The target is a spore coat protein from Bacillales, with this sequence: MMEPISTKELDYVTDSMSNEDLIIKQCAVLAASTQQNATHSLCMDIINVHNHHYNTLMQTLHQHVPMAPTQNYN

Our starting binder is a nanobody, numbered sequentially along its chain: QVQLVESGGGVVQPGRSLRLSCAASGFISRILDMGWYRQAPGKQRELVARIASEGGGTNYADSVKGRFTISRDNSKNTMYLQMNSLKPEDTAVYYCAAMAIGLGGYAQDYWGQGTQVTVSS

This is the structural model for those sequences.
Amino acid sequence: MMEPISTKELDYVTDSMSNEDLIIKQCAVLAASTQQNATHSLCMDIINVHNHHYNTLMQTLHQHVPMAPTQNYN
Amino acid sequence: QVQLVESGGGVVQPGRSLRLSCAASGFISRILDMGWYRQAPGKQRELVARIASEGGGTNYADSVKGRFTISRDNSKNTMYLQMNSLKPEDTAVYYCAAMAIGLGGYAQDYWGQGTQVTVSS
Repeated sequence: MMEPISTKELDYVTDSMSNEDLIIKQCAVLAASTQQNATHSLCMDIINVHNHHYNTLMQTLHQHVPMAPTQNYN
Repeated sequence: QVQLVESGGGVVQPGRSLRLSCAASGFISRILDMGWYRQAPGKQRELVARIASEGGGTNYADSVKGRFTISRDNSKNTMYLQMNSLKPEDTAVYYCAAMAIGLGGYAQDYWGQGTQVTVSS
């Protein structure tokens, strides 16, 4: 499923990664600051969803940006 | 798994200083946040200070502002709490905590064992 990535698509992917990372950071601050267990749990769930999205976007970059043959990401 | 080890606690007189350290080790992909919490006998655990790992700044409890300073050494995954002008009210067990992504690839909270700080005449 490897296709050439356009400059516009590359910008979109990297912008999307930045947005995911910002959400993760903001939720981490709230989770660390809250005294309410329900809010903390929700923040952790949100962090983990967006961490998954971030990693998926990163893998997309590695598969489509010109580079040496890739190794599995972990 | 992530492990946190506190050090630097002890018994000191009012007005003196202590520096707490917290070292994070284990399989750590990313640290999102680190902080110091304290719990005095009969009281709830409270946030003392927290520091974001990547540009998110710091927060302090009102009771320690101007006296305590949190800092991080990113190269060593180590956090510090400089505690100046200590008061008897600061007596508590101090816990290091981190929100980090470790083995398994998901974010979790990790806590240290705690270190006692006693401020007494």

Nothing here is measured; every structure and every effect on binding is a prediction.

We begin with A107->S in the binder's CDR3, where the alanine's backbone hydrogen-bonds to target N48. According to the structural model, this substitution decreases binding relative to the starting design, our reference until something beats it. The mutant has no reliable placement on the target, so contacts cannot tell us why. Perhaps the added hydroxyl is awkward to fit so close to the target helix. We keep alanine.

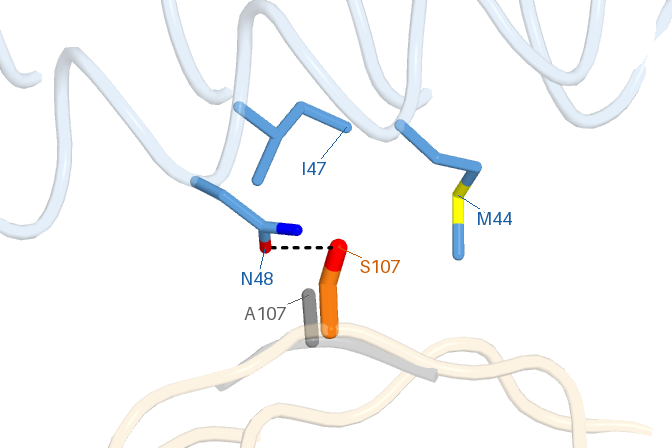
A107->S beside target M44, I47 and N48, with the old side chain in gray, the new one in orange and target residues in blue. The close-ups each come from a single predicted structure, whose polar contacts are dashed; the description keeps to bonds found in a majority of the models.

The next mutant pairs E54->L in CDR2 with G105->H in CDR3. The glutamate rests against target K25 and forms a salt bridge with it, but also lies near the like-charged D21. The glycine's backbone hydrogen-bonds to target N51. With both substitutions, predicted binding comes out weaker than for the reference. The pose is uncertain, and either losing the salt bridge or crowding the glycine's position could be responsible. Neither substitution stays.

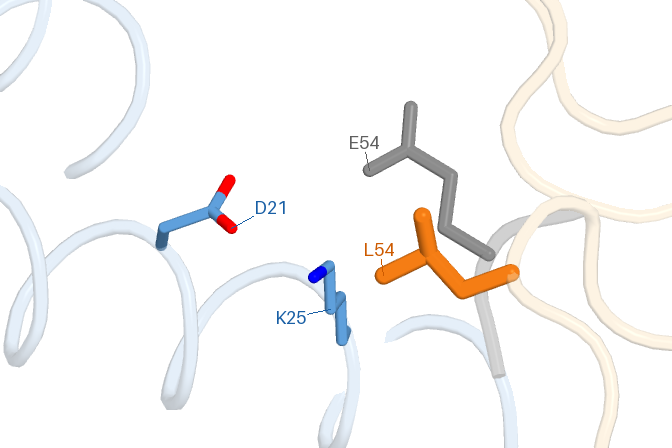
E54->L near target D21 and K25, with the mutant laid onto the earlier design's pose.

Now take G57->T and N59->Y, at two CDR2 positions that have no steady contact with the target. The binder carrying this pair is predicted to outperform the reference. Its pose shifts, with T57 lying against target V29, while Y59 meets target S33 and Q35 and hydrogen-bonds to the latter. Binder L32 trades target I24 for I47, binder A52 replaces R50 against target V29, and binder Y37 loses its hydrogen bond to the backbone of target A32. The broader CDR2 contact probably helps, though we cannot credit either substitution alone. This mutant becomes the reference.

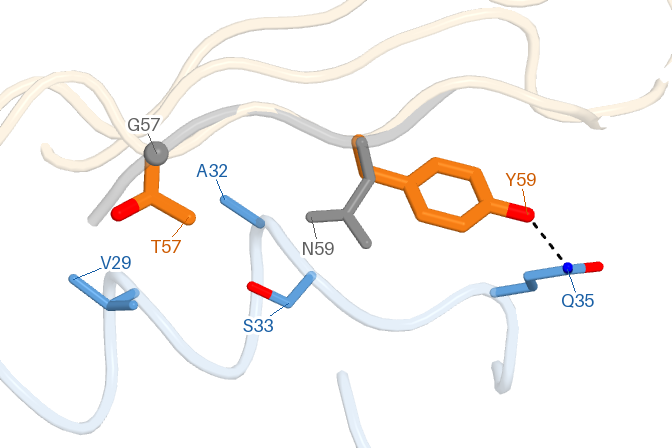
G57->T and N59->Y with target V29, A32, S33 and Q35, the old binder laid onto the new pose.

On that background come D33->N in CDR1 and A107->L in CDR3. The aspartate touches target A32, and the alanine has its backbone bond to target N48. Modelled binding after these substitutions is worse than that of the reference, so both are dropped. No dependable pose emerges. The earlier serine result casts suspicion on position 107, but this pair cannot separate the two effects.

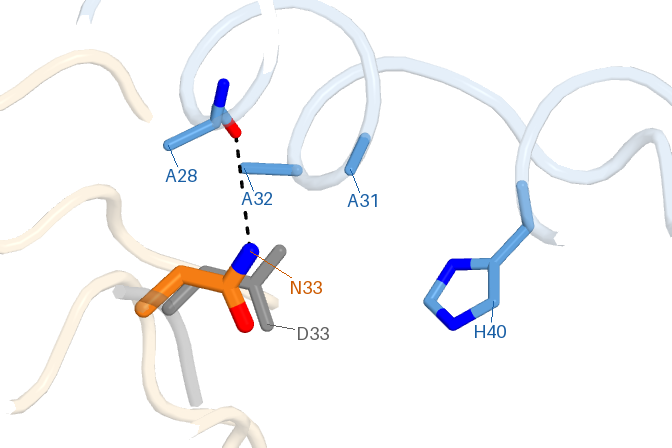
D33->N among target A28, A31, A32 and H40.

What about D33->V alone, replacing the same aspartate against target A32? According to the model, it increases binding. The valine touches both A28 and A32 of the target. Elsewhere, binder R50 gains hydrogen bonds to the target backbone at A31 and T34, and binder E54 stops resting against target K25. Two alanines offer a charged group little in return for the water it sheds, so a small hydrophobic side chain likely suits them better. V33 joins the reference.

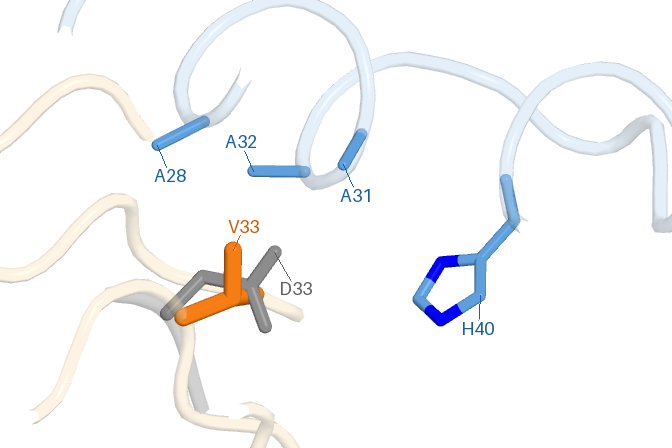
D33->V among target A28, A31, A32 and H40.

We return to the binder alanine whose backbone bonds to target N48, this time with A107->P. Computed binding comes out weaker than for the reference. Proline lies against target M44, I47 and N48, but the hydrogen bond is gone. The pose shifts too, and binder R50 exchanges its bonds to the target backbone for one to target S33. Proline has no amide hydrogen and restricts the loop's shape, which may cost more than its packing repays. Alanine stays.

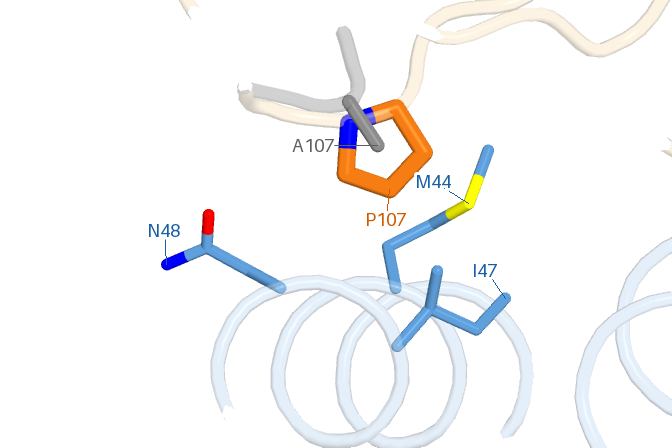
A107->P alongside target M44, I47 and N48.

Next, Y59->N is combined with A107->V. The tyrosine touches target S33 and hydrogen-bonds to Q35, while the alanine bonds to target N48. This mutant underperforms the reference in predicted binding and is set aside. N59 only grazes the target from A32 to Q35, whereas V107 keeps the backbone bond and adds contact with target M44, I47 and N48. The cost could lie in the thinner CDR2 contact, the extra bulk in CDR3, or both.

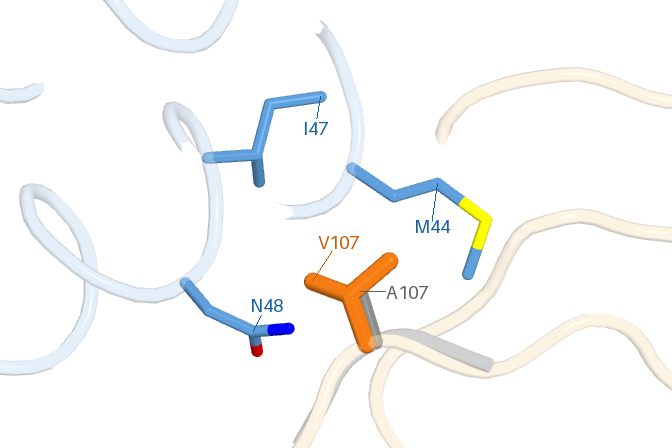
A107->V alongside target M44, I47 and N48.

Y106->E and A107->Q change two CDR3 neighbours that both meet target N48, the tyrosine by packing and the alanine through its backbone. Predicted binding after this pair is far worse than that of the reference, and the binder cannot be placed with any certainty. Trading an aromatic ring for a charge while lengthening its neighbour may unsettle the loop. We take neither forward.

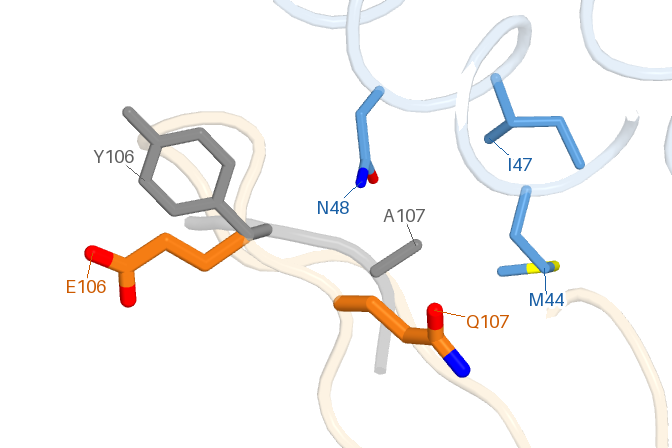
Y106->E and A107->Q with target M44, I47 and N48.

Over in CDR2, R50->E replaces an arginine that leans on target A32 and hydrogen-bonds to the backbone of target A31 and T34. According to the model, the substitution greatly decreases binding. There is no trustworthy pose to inspect, but chemistry suggests a reason. Arginine can donate hydrogen bonds to the carbonyls exposed at the end of a helix, and the shorter, negatively charged glutamate cannot. We retain R50.

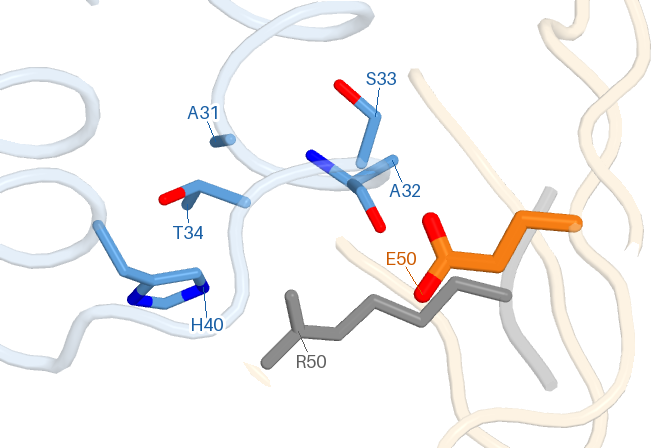
R50->E near target A31, A32, S33, T34 and H40.

G55->S gives a side chain to a CDR2 glycine that has no steady target contact. With serine, predicted binding comes out stronger than for the reference. S55 merely brushes target V29, but binder R50 gains a hydrogen bond to the backbone of target A32. The benefit may therefore be indirect, with the less flexible serine steadying the loop in a useful shape. We carry S55 into the reference.

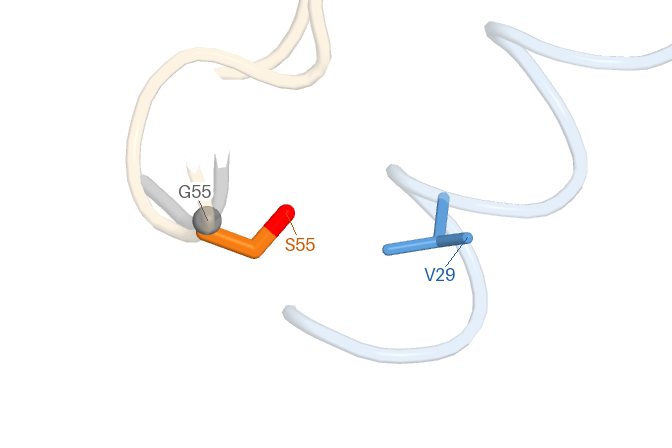
G55->S next to target V29.

Consider Q108->K, at a CDR3 glutamine that only skims target M44. The binder carrying it matches the reference in modelled binding. Lysine makes the same glancing contact, which suggests that this side chain is too peripheral for the added charge to matter. The reference keeps its glutamine.

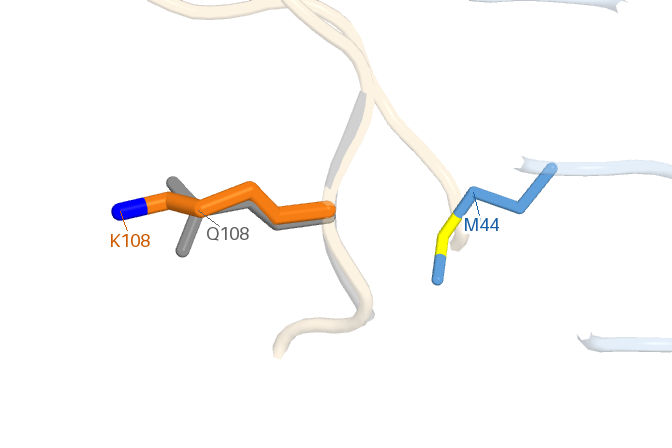
Q108->K next to target M44.

Now Y59->N appears on its own. In the current reference, this CDR2 tyrosine rests against target S33. Computed binding after the substitution is on par with that of the reference. Asparagine still touches target S33 and adds a hydrogen bond to its backbone, plausibly making up for the lost ring. This hints that valine at 107 was the liability in the earlier pair, although the background has since changed. Y59 remains.

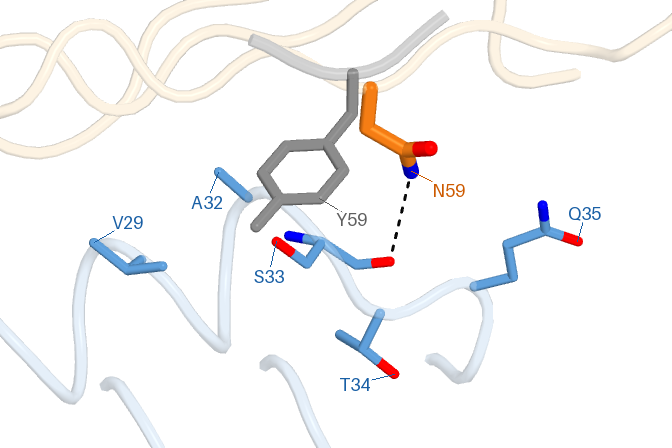
Y59->N with target V29, A32, S33, T34 and Q35.

M99->F replaces a CDR3 methionine nestled against target H40 and M44. According to the model, this decreases binding. The ring touches target M44 and I47 and no longer meets H40. Binder D109 also loses its hydrogen bond to target H40, binder L32 its contact with target I47, and binder R50 its bond to target A32. A rigid ring seems to disturb neighbours that the flexible methionine accommodates, so M99 stays.

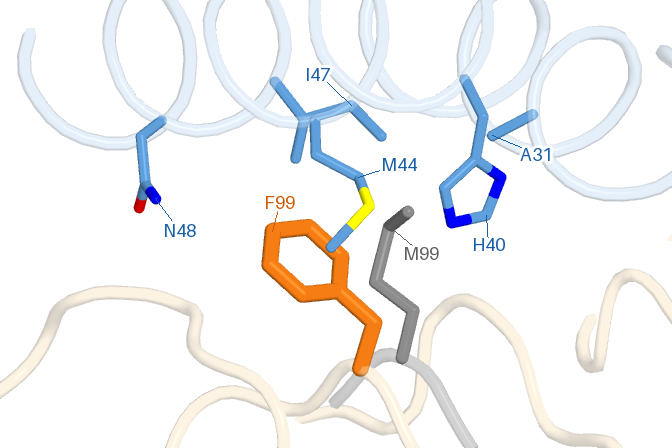
M99->F among target A31, H40, M44, I47 and N48.

Another mutant combines Y59->L and M99->L, changing the tyrosine on target S33 and the methionine on target H40 and M44. With these leucines, predicted binding comes out far weaker than for the reference. L59 still meets target S33, while L99 holds target M44 but not H40. Both replacements at 99 thus give up that histidine, so methionine's reach may matter. Still, this modest contact change hardly explains so large a drop, and L59 may share the blame. Both are discarded.

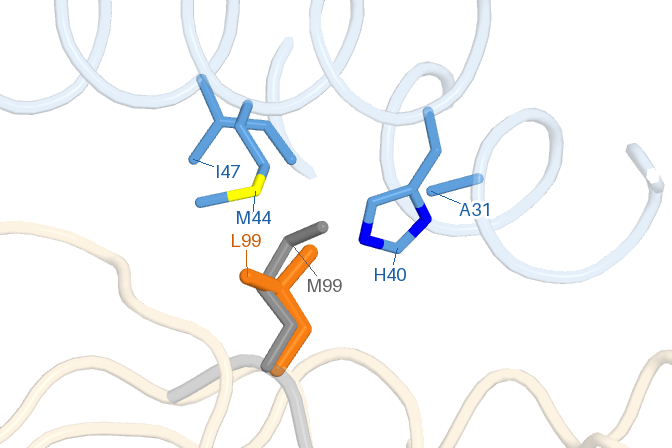
M99->L among target A31, H40, M44 and I47.

Further along CDR3, I101->Y replaces an isoleucine lying against target N51. This mutant is predicted to underperform the reference by a wide margin. Tyrosine still touches that asparagine, but binder R50 loses its bond to target A32, and binder D109 no longer packs against target H40. The larger side chain may nudge the binder out of its seat, loosening contacts some distance away. We keep isoleucine.

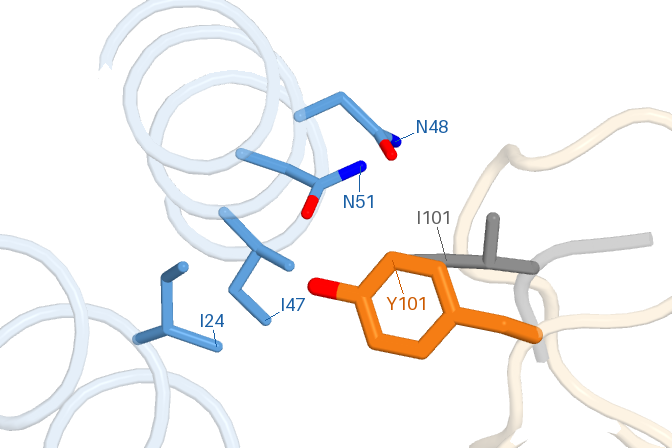
I101->Y with target I24, I47, N48 and N51.

A52->V enlarges a CDR2 alanine that sits against target V29. Modelled binding after this substitution is far worse than that of the reference. Despite its size, the new valine scarcely reaches V29. Binder L32 gains contact with target I24 and binder E54 a salt bridge with target K25, but binder Y59 leaves target S33, and binder M99 and D109 lose their packing on target H40. There is probably too little room for a branched side chain, and alanine stays.

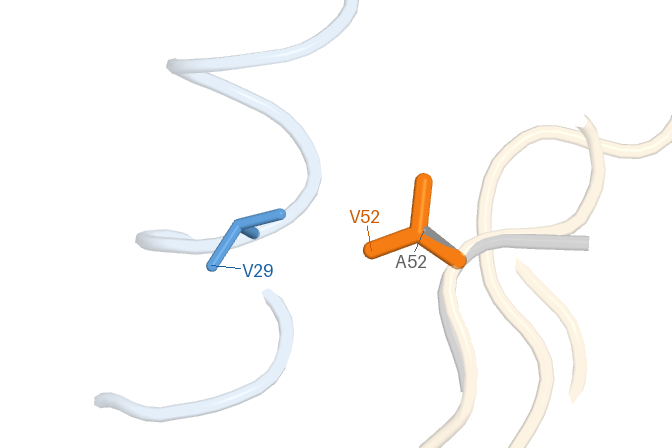
A52->V beside target V29, with the old binder laid onto the new pose.

R30->K in CDR1 comes together with Y106->R in CDR3. The original arginine forms a salt bridge with target D21 near the like-charged K25, and the tyrosine now only brushes target N48. According to the model, the pair sharply decreases binding. K30 preserves the salt bridge and R106 settles against target N48, while binder R50 loses its bond to target A32 and binder D109 its packing on target H40. Those distant losses may contribute, but they do not tell us which substitution is responsible. Neither is kept.

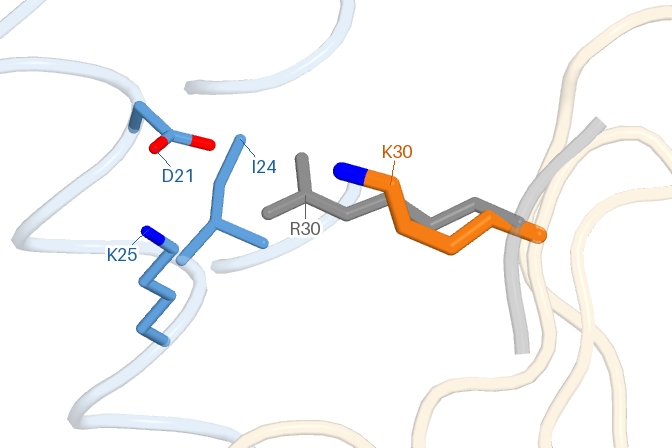
R30->K near target D21, I24 and K25.

T57->L changes the CDR2 threonine that rests on target V29. With leucine, predicted binding comes out about equal to the reference. The new side chain touches the same valine, suggesting that either residue covers it adequately and that extra hydrophobic bulk adds little. Threonine is retained.

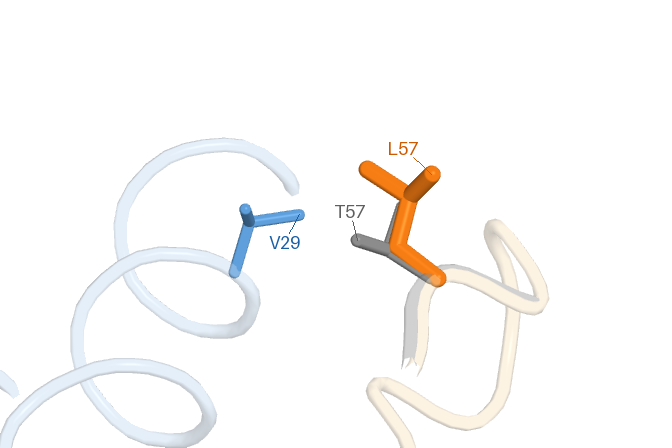
T57->L beside target V29.

The best design overall carries D33->V, G55->S, G57->T and N59->Y. It is predicted to bind far better than the starting nanobody, with moderate confidence in the modelled interface.

Here is its sequence: QVQLVESGGGVVQPGRSLRLSCAASGFISRILVMGWYRQAPGKQRELVARIASESGTTYYADSVKGRFTISRDNSKNTMYLQMNSLKPEDTAVYYCAAMAIGLGGYAQDYWGQGTQVTVSS

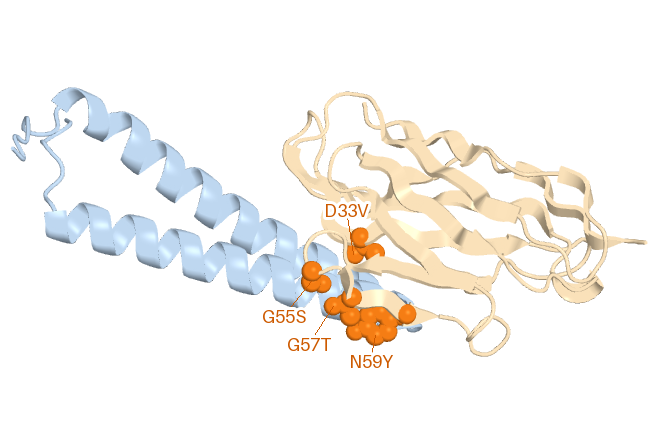
The whole final complex, with the target in pale blue, the binder in pale orange and the side chains that differ from the start as orange spheres.

So what does this target want from a binder? Along its hydrophobic stretch of A28, V29 and A32, the predictions favor uncharged, closely fitting partners: valine at binder position 33, alanine at 52, and threonine or leucine at 57. Where that helix ends, they favor arginine at binder position 50 to bond with the target backbone, possibly helped by serine at 55. Either tyrosine or asparagine at binder position 59 serves against target S33.

On the target helix running from H40 to N51, the predictions favor the CDR3 we started with. Binder M99 and D109 cover target H40 and M44, binder I101 meets target N51, and the backbones of binder G105 and A107 bond to target N51 and N48, respectively. From CDR1, L32 adds hydrophobic contact with target I47, and R30 a salt bridge with target D21.

The predictions argue against reversing the charge at binder position 50, branching at 52, aromatic rings at 99 or 101, and replacing the alanine at 107. At these closely fitted positions, even a side chain that touches more of the target can lower predicted binding, so each new contact has to be weighed against what the rest of the interface gives up.